Side-chain variants of a minibinder against a Treponema DUF3168 domain-containing protein

The binder, a helical protein of 70 residues, covered a surface of β-strands and adjoining loops on its target, a DUF3168 domain-containing protein from Treponema. All structures and outcomes described here were computed predictions, and none was checked by experiment.

Target sequence: MRKALYDALKEIAEVYNTGRTQKIKGKPFLILSFDAEIKTRMGNWTTFSVFVFCEAGDLSSLDETCDEVIKALDKEVLHRVEDATSFVVNYTGCGTEYVEDEFSAVAKQLHFRIPSFGRDFM

Starting binder sequence: SDLREAPLLLNDVFEAAYENRIGPFYKHAQQLSDVLDRIEASDDEAAKVVAAHIRAELDKLKAQYELENS

A model of the two together, with the target as the first chain:
């Protein structure tokens, strides 16, 4: 799941994971963060976020990069590397724009969910 | 392709069940069943394995939905 999301996003910008040890090489860049597994009455949701970072004050690039991320993931069929099983990503919304002083960046959090098929029903 | 369409249809069935929209639920479930029937009628044994997994998920989802809305 994580590798498939990385492969879908890497053509848009450099992708880092939560807890990264690599230095950020430049802007724009993305942080991929898995949030929670949510149990529902119909199955489970895996939830994750993509944090988009662009140059401070460059709101046009922020909007464009966010749109590219959503286009790359929303309603797309991806495959898990370990067993080639399919999953579908659903865009669920975004947070507000904010300034991230650590990276001298303007940023936005994009929220996604993946329904678990069969693997979590058992 | 049918192998791409089937996961997308299962996602639609799941969302309809979660939102408790009975019309869309059965519509998408039938569309998915038709796609799975086409895959299972093919000569592609790898695709048939994938279709069997998706049908097992569809059957569980239909059983759970019908239990809750009986």
């Amino acid at each position: 799941m994580r590798k498939a999301l990385y492969d879908a996003l890497k053509e848009i910008a450099e992708v880092y994971n939560t807890g990264r040890t690599q230095k950020i090489k430049g802007k724009p860049f993305l942080i991929l963060s898995f949030d929670a597994e949510i149990k529902t009455r119909m199955g489970n949701w895996t939830t994750f976020s993509v944090f988009v970072f662009c140059e401070a004050g460059d709101l046009s690039s922020l909007d464009e990069t966010c749109d590219e991320v959503i286009k790359a993931l929303d309603k797309e069929v991806l495959h898990r590397v370990e067993d080639a099983t399919s999953f579908v990503v659903n865009y669920t919304g975004c947070g507000t724009e904010y300034v991230e002083d650590e990276f001298s960046a303007v940023a936005k959090q994009l929220h996604f969910r993946i329904p678990s098929f069969g693997r979590d029903f058992m | 392709s049918d192998l791409r369409e089937a996961p997308l249809l299962l996602n639609d069935v799941f969302e309809a069940a979660y939102e408790n929209r009975i019309g869309p639920f059965y519509k998408h479930a039938q569309q998915l069943s038709d796609v799975l029937d086409r895959i299972e009628a093919s000569d592609d044994e790898a695709a048939k394995v994938v279709a069997a997994h998706i049908r097992a998920e569809l059957d569980k989802l239909k059983a759970q939905y019908e239990l809750e809305n009986s």

In the starting model, binder helix 1 lay across the strands, reaching from target Glu76 and Val77 past Trp45 to the loop bearing Arg41 and Met42. Binder helix 3 met the same loop. Each variant was made from, and compared with, the best design up to that point, termed the baseline.

1. Glu15Val, Lys60Arg and Leu61Ile were together predicted to enhance affinity. On helix 1, position 15 exchanged a salt bridge with target Lys75 for nonpolar contact with target Trp45. On helix 3, Arg60 hydrogen-bonded to the backbone of target Met42, whereas the lysine had lacked a regular partner, and residue 61 shifted from target Met42 to Phe117. Binder Ala17 and Tyr18 lost their backbone hydrogen bonds to target Arg41. No swap could be credited individually, and all three entered the baseline.

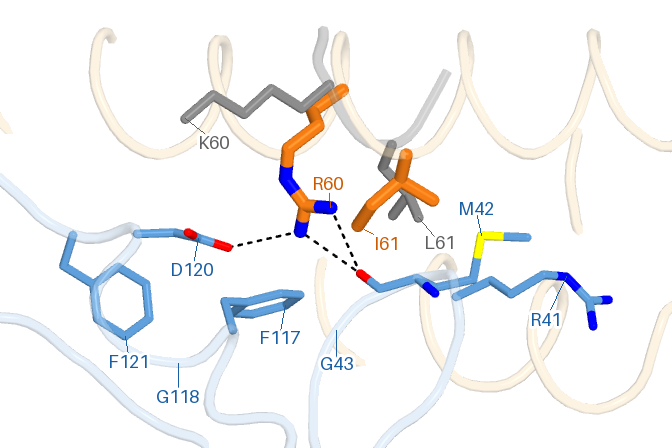
Lys60Arg and Leu61Ile near target Met42 and Phe117, with old side chains in gray, new ones in orange and target residues in blue. Each close-up shows one of several predicted models, with close polar atoms joined by dashes; the text follows the consensus of the predictions, so the two can differ.

2. If Ala17Met, Arg60Lys and Glu68Thr were introduced, binding would be severely compromised, according to the prediction. The binder could not be placed reliably. In the baseline, Ala17 had rested against target Met42, Arg60 had bonded to that residue's backbone, and Glu68 had paired with target Arg41. Crowding by the larger methionine or loss of the arginine's hydrogen bond may have contributed.

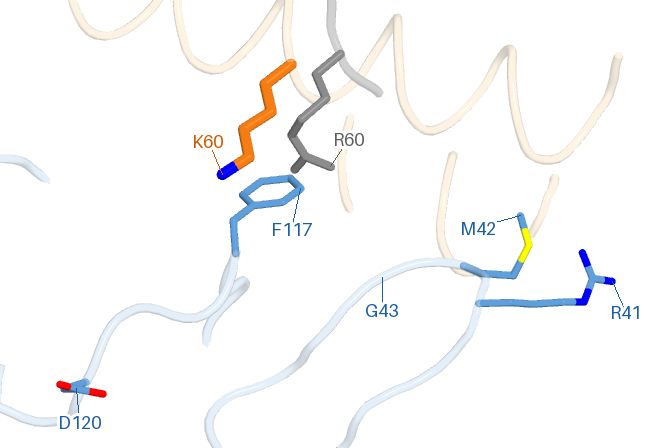
Arg60Lys beside target Arg41, Met42 and Gly43.

3. As long as it carried Phe14Ile, the binder was expected to fall far short of the baseline. The phenyl ring had projected from helix 1 into a pocket formed by target Met42, Gly43, Trp45, Pro115 and Phe117. With isoleucine, no dependable complex emerged. This single swap suggested that hydrophobicity was insufficient here, probably because a short, branched side chain could not span the pocket as a flat ring did.

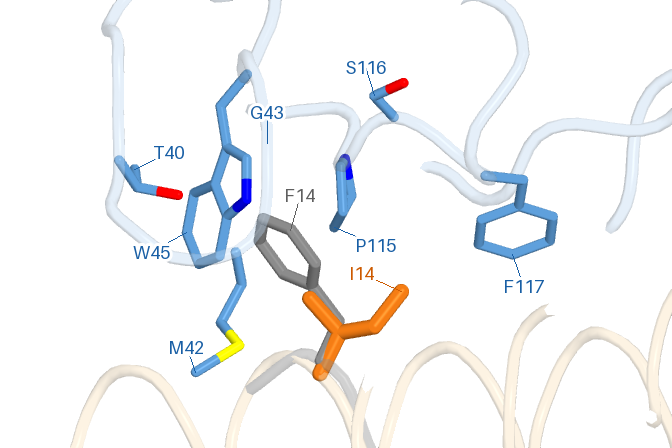
Phe14Ile among target Met42, Gly43, Trp45, Pro115 and Phe117.

4. Arg60Trp, Gln64Glu and Glu68Trp, all on helix 3, were classed by the prediction as strongly affinity-reducing. The binder's position became uncertain. The replaced residues had all engaged target Arg41 or Met42, through a backbone hydrogen bond, packing and a salt bridge, respectively. Bulky indole rings may have fitted this loop poorly, although their effect could not be separated from that of the new charge at position 64.

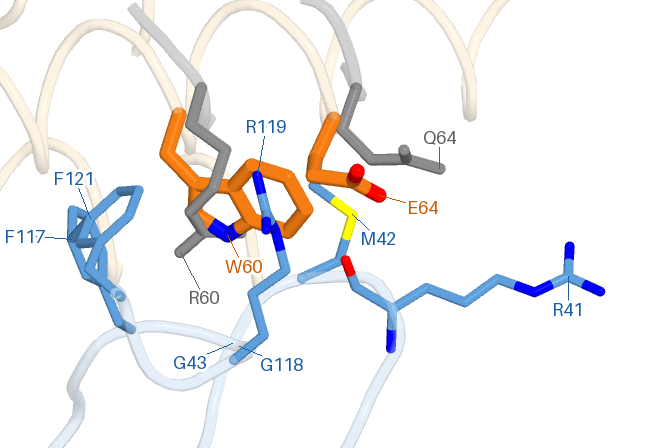
Arg60Trp and Gln64Glu with target Arg41, Met42 and Phe117.

5. Were Pro7Val, Leu8Val and Glu57Asn adopted, modelled binding would probably be little changed. Early in helix 1, Val7 retained the proline's contacts with target Val77 and Ser86, while Val8 only grazed target Val77, where leucine had lain against both it and Val88. On helix 3, Asn57 stayed against target Phe117. Gains elsewhere, including a salt bridge from binder Glu19 to target Arg113, may have offset the reduced packing. The swaps were not retained.

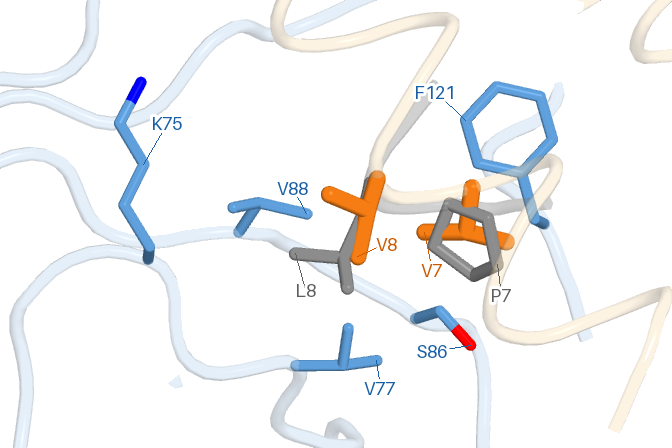
Pro7Val and Leu8Val facing target Val77, Ser86 and Val88.

6. With Phe14Trp included, the binder was predicted to track the baseline closely. The indole kept the phenylalanine's partners, reached target Asn44 and donated a hydrogen bond to the backbone of target Ser116. Backbone bonds from binder Ala17 and Tyr18 to target Arg41 returned, but binder Ile61, Gln64 and Tyr65 each lost packing. The pocket appeared to accept a larger aromatic ring without net benefit, and Phe14 stayed.

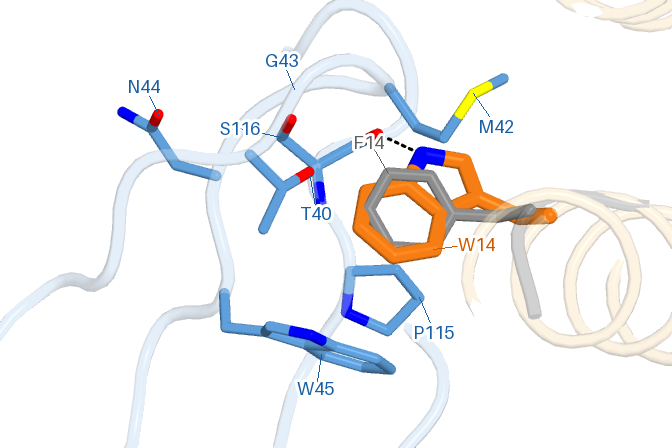
Phe14Trp with target Asn44, Trp45, Pro115 and Ser116.

7. Leu10Ile was annotated as neutral for predicted affinity. Both isomers extended from helix 1 to target Phe117, suggesting that either shape supplied adequate nonpolar surface. Elsewhere, binder His53 and Ile54 met target Phe121 and binder Glu19 paired with target Arg113, while binder Pro7 left target Ser86. These shifts brought no overall advantage, and the baseline kept Leu10.

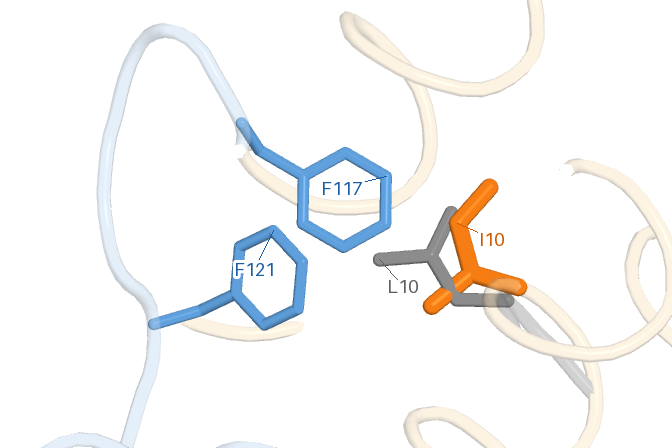
Leu10Ile next to target Phe117 and Phe121.

8. If Val15Gln and Glu68Asp were made, binding would be expected to improve greatly. Gln15 preserved the valine's contact with target Trp45 and added a hydrogen bond to target Arg113. Asp68, though shorter than glutamate, maintained both packing and a salt bridge with target Arg41. Glutamine's ability to lie along a ring while presenting a polar tip offered a plausible explanation, but neither swap was tested alone. Both were carried forward.

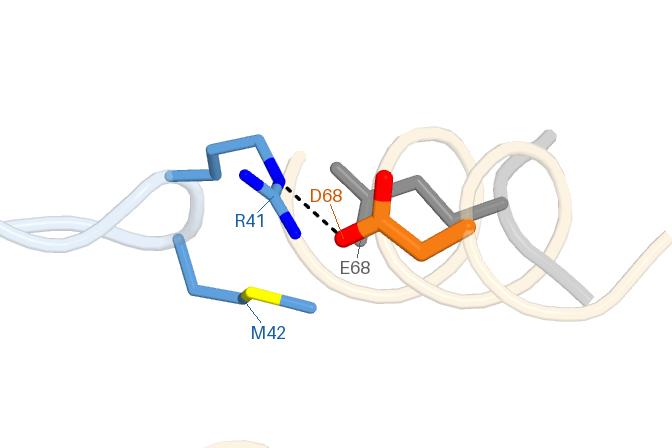
Glu68Asp alongside target Arg41 and Met42.

9. A binder bearing Tyr18Trp, Glu57Lys and Asp68Thr was computed to bind about as well as the baseline. On helix 1, Trp18 covered target Thr40 and Trp45 as tyrosine had. Lys57 remained against target Phe117 despite the charge reversal. Thr68 still touched target Arg41 but could form no salt bridge, and binder Tyr65 lost target Met42. The ion pair thus seemed dispensable in this combination. The baseline was unchanged.

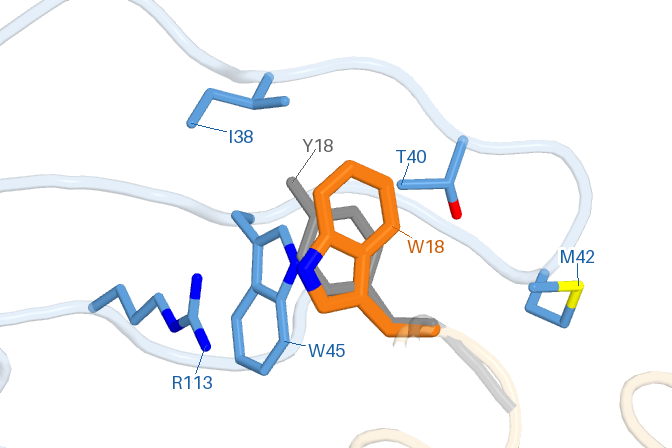
Tyr18Trp near target Thr40, Trp45 and Arg113.

10. For Arg4Leu with Leu10Pro, the prediction was a large reduction in affinity. No trustworthy binding arrangement was obtained. Leucine removed the charge that had paired Arg4 with target Glu76, and proline replaced the side chain that had met target Phe117. Lacking a backbone amide hydrogen, proline may also have distorted helix 1, but either swap could have been responsible.

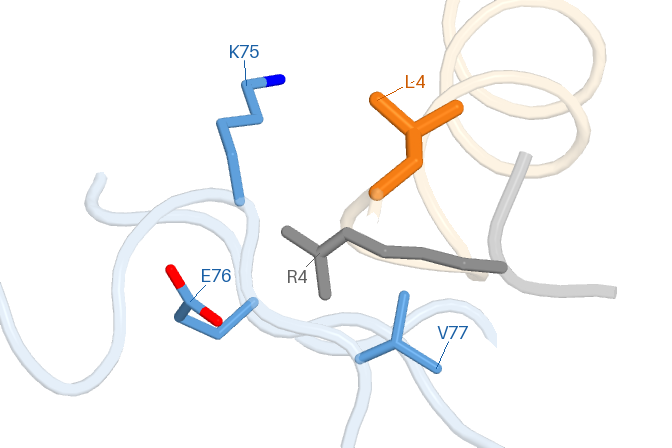
Arg4Leu, overlaid on the baseline's pose, with target Lys75, Glu76 and Val77.

11. If Asn11Tyr were made alone, predicted binding would be greatly weakened. From helix 1, asparagine had contacted target Val88 and Pro115 and hydrogen-bonded to target Asn90. Tyrosine kept these interactions and added packing against target Trp45 and Asn90, while binder Asp68 lost its packing with target Arg41. The contacts did not explain so large a decline; one possibility was that the site had too little room for a ring.

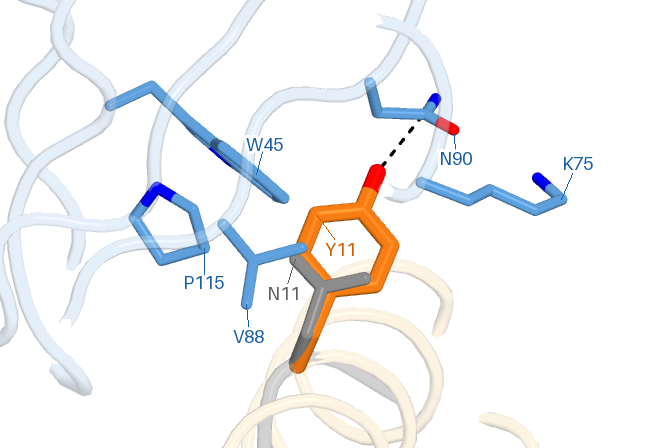
Asn11Tyr among target Trp45, Val88, Asn90 and Pro115.

12. As long as Leu10Val and Phe14Val were present, the binder was expected to underperform the baseline by a wide margin. Its placement on the target was unresolved. Both swaps shortened side chains that had met target Phe117, and valine also favors helices less than the residues it replaced. In view of variant 3, removing the ring from position 14 was probably sufficient to cause the decline.

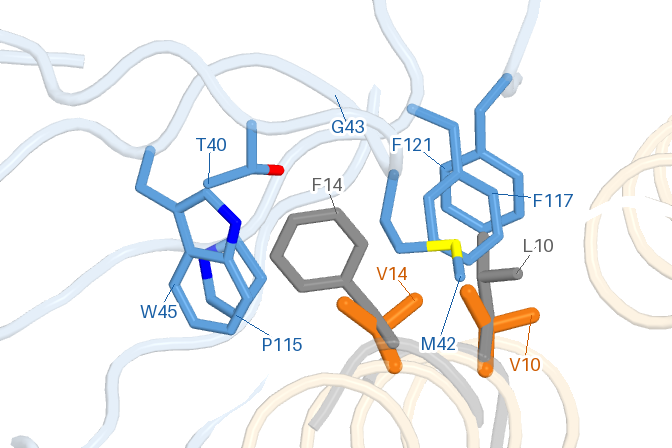
Phe14Val and Leu10Val with target Met42, Trp45, Pro115 and Phe117.

13. Phe14Ile combined with Tyr18Asn was computed to be strongly affinity-reducing. The model again settled on no credible complex. The pair removed neighboring aromatic rings from helix 1, both of which had leaned on target Trp45, with Tyr18 also covering target Thr40. Because Phe14Ile alone had been similarly disruptive on the previous baseline, the separate cost of Tyr18Asn remained unknown.

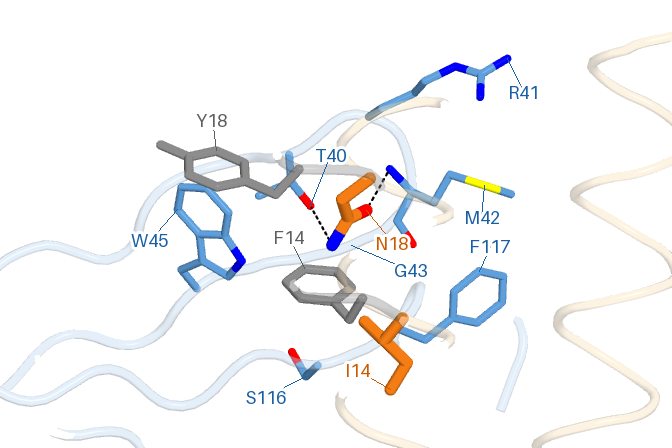
Phe14Ile and Tyr18Asn facing target Thr40, Met42 and Trp45.

14. Were Tyr18Ile, Gln64Ile and Tyr65Ile introduced, modelled binding would probably be compromised. Ile18 still met target Thr40 and Trp45 and additionally reached target Met42. On helix 3, Ile64 remained against target Arg41 and Met42, and Ile65 against that same methionine. Only packing between binder Asp68 and target Arg41 disappeared, so the contacts gave little explanation. The β-branched side chains may have fitted less closely or suited the helices less well.

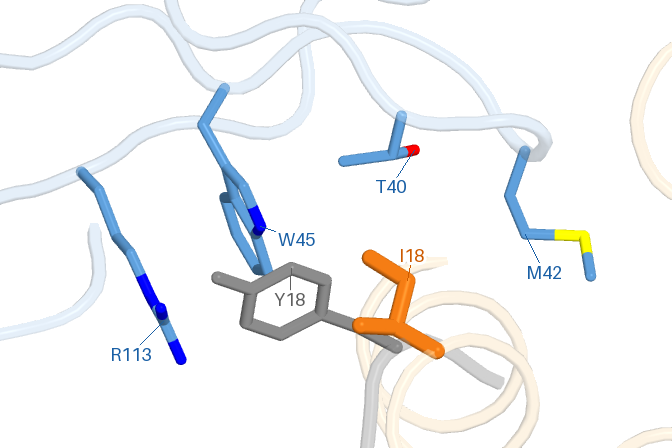
Tyr18Ile beside target Thr40, Met42 and Trp45.

15. With Leu10His and Asp12Thr in helix 1, the binder was predicted to bind more weakly than the baseline. Neither new residue held a lasting contact, whereas Leu10 had rested on target Phe117 and Asp12 had brushed target Lys75. Binder Phe14 also parted from target Met42. Replacing a nonpolar contact with a more polar imidazole seemed the likelier cause, though the swaps were not separated.

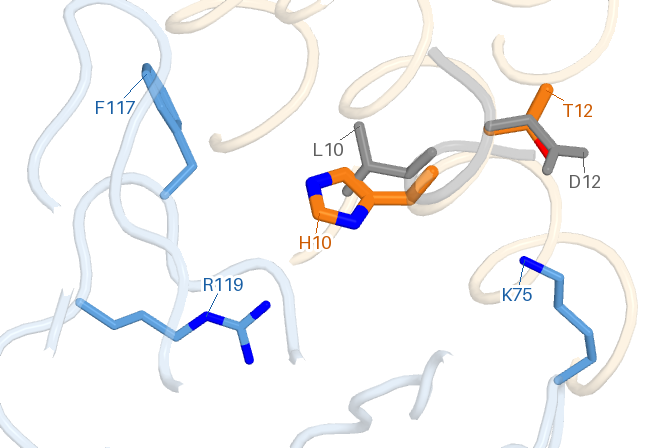
Leu10His and Asp12Thr with target Lys75, Phe117 and Arg119.

16. Leu10Trp with Asn11Leu was annotated as sharply lowering predicted affinity. Trp10 touched target Pro115 as well as Phe117. Leu11 gained packing against target Trp45 and Asn90 but could not reproduce the asparagine's hydrogen bond to the latter. Nearby, binder Pro7 and Leu8 lost target Ser86 and Val88, respectively. As in variant 11, broader contact at position 11 accompanied a poorer result, consistent with a preference for a compact polar residue, although the tryptophan may have contributed.

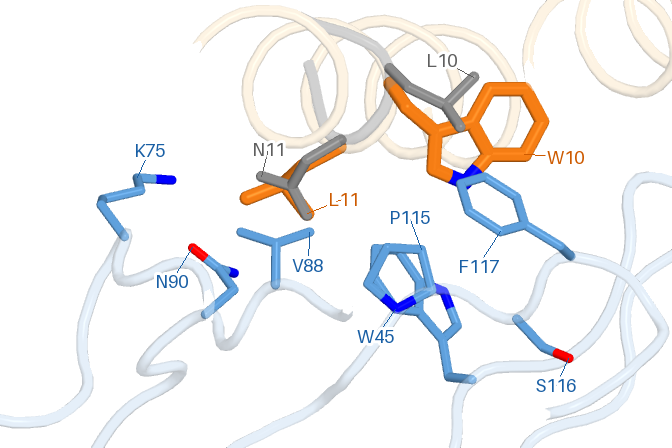
Asn11Leu and Leu10Trp near target Trp45, Asn90, Pro115 and Phe117.

17. If Arg4Glu and Gln64Leu were made, binding would be expected to suffer severely. The charge reversal near the start of helix 1 abolished the salt bridge with target Glu76 and left only a glancing contact with target Val77. Leu64 kept the glutamine's contact with target Met42 but lost target Arg41. Repulsion between the glutamates and poorer coverage of the loop were both plausible causes.

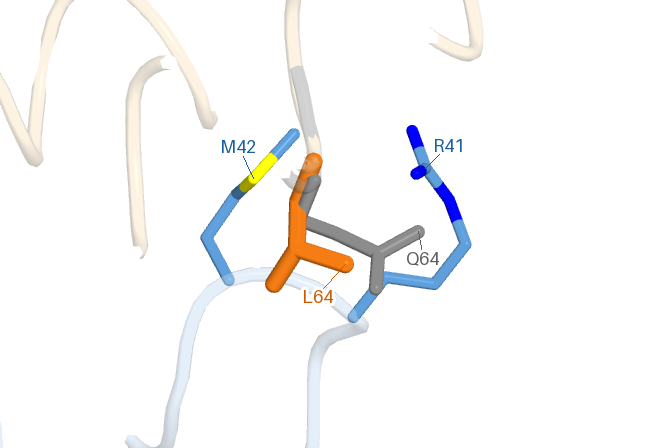
Gln64Leu next to target Arg41 and Met42.

18. As long as Pro7Leu was included, the binder was predicted to outbind the baseline. Leucine kept the contact with target Val77 and exchanged target Ser86 for Phe121, which binder Leu10 now also met. Binder Leu8 shifted from target Val88 to Lys75, and binder Asp12 formed a salt bridge with that lysine. The longer nonpolar side chain, and perhaps a more regular helix, apparently outweighed the loss of binder Gln15's hydrogen bond to target Arg113 and binder Ile61's contact with target Phe117. The swap was retained.

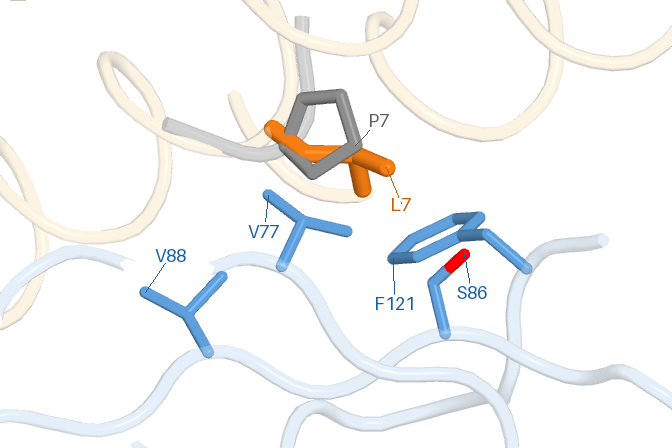
Pro7Leu with target Val77, Ser86, Val88 and Phe121.

Variant 18 was the best design overall, with a confidently modelled interface and far better predicted binding than the start. It differed from the starting binder by Pro7Leu, Glu15Gln, Lys60Arg, Leu61Ile and Glu68Asp.

Final binder sequence: SDLREALLLLNDVFQAAYENRIGPFYKHAQQLSDVLDRIEASDDEAAKVVAAHIRAELDRIKAQYELDNS

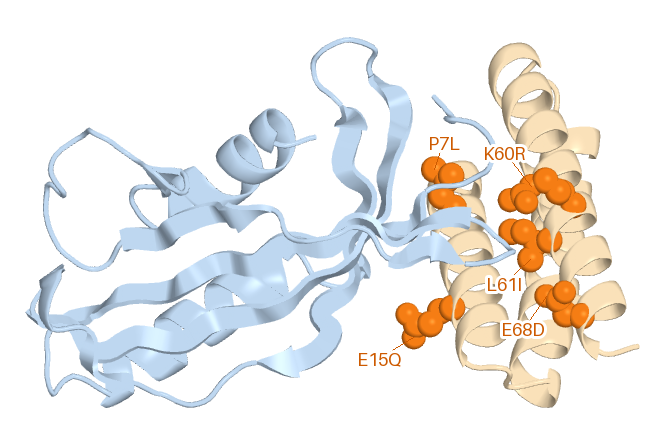
The whole final complex, with the target in pale blue, the binder in pale orange and side chains that differ from the start as orange spheres.

Taken together, the predictions favored an interface centered on binder helix 1. The clearest preferences were an aromatic ring at position 14, either phenylalanine or tryptophan, in the pocket around target Trp45 and Pro115; a compact asparagine at 11, bonded to target Asn90; and leucine at 7, spanning target Val77 and Phe121. Leucine or isoleucine at 10 suited target Phe117. Combined swaps gave more tentative support to binder Arg4 opposite target Glu76, and to glutamine at 15 and an aromatic residue at 18 beside target Trp45. On helix 3, they pointed to Arg60, Gln64 and Asp68 along the target's Arg41–Met42 loop, although the charge at 68 did not appear essential.

The predictions disfavored small branched residues at binder position 14 and larger replacements at 11, even when these touched more of the target. Less certainly, they also argued against proline or histidine at 10, loss of the positive charge at 4, and bulky nonpolar replacements for the polar residues of helix 3.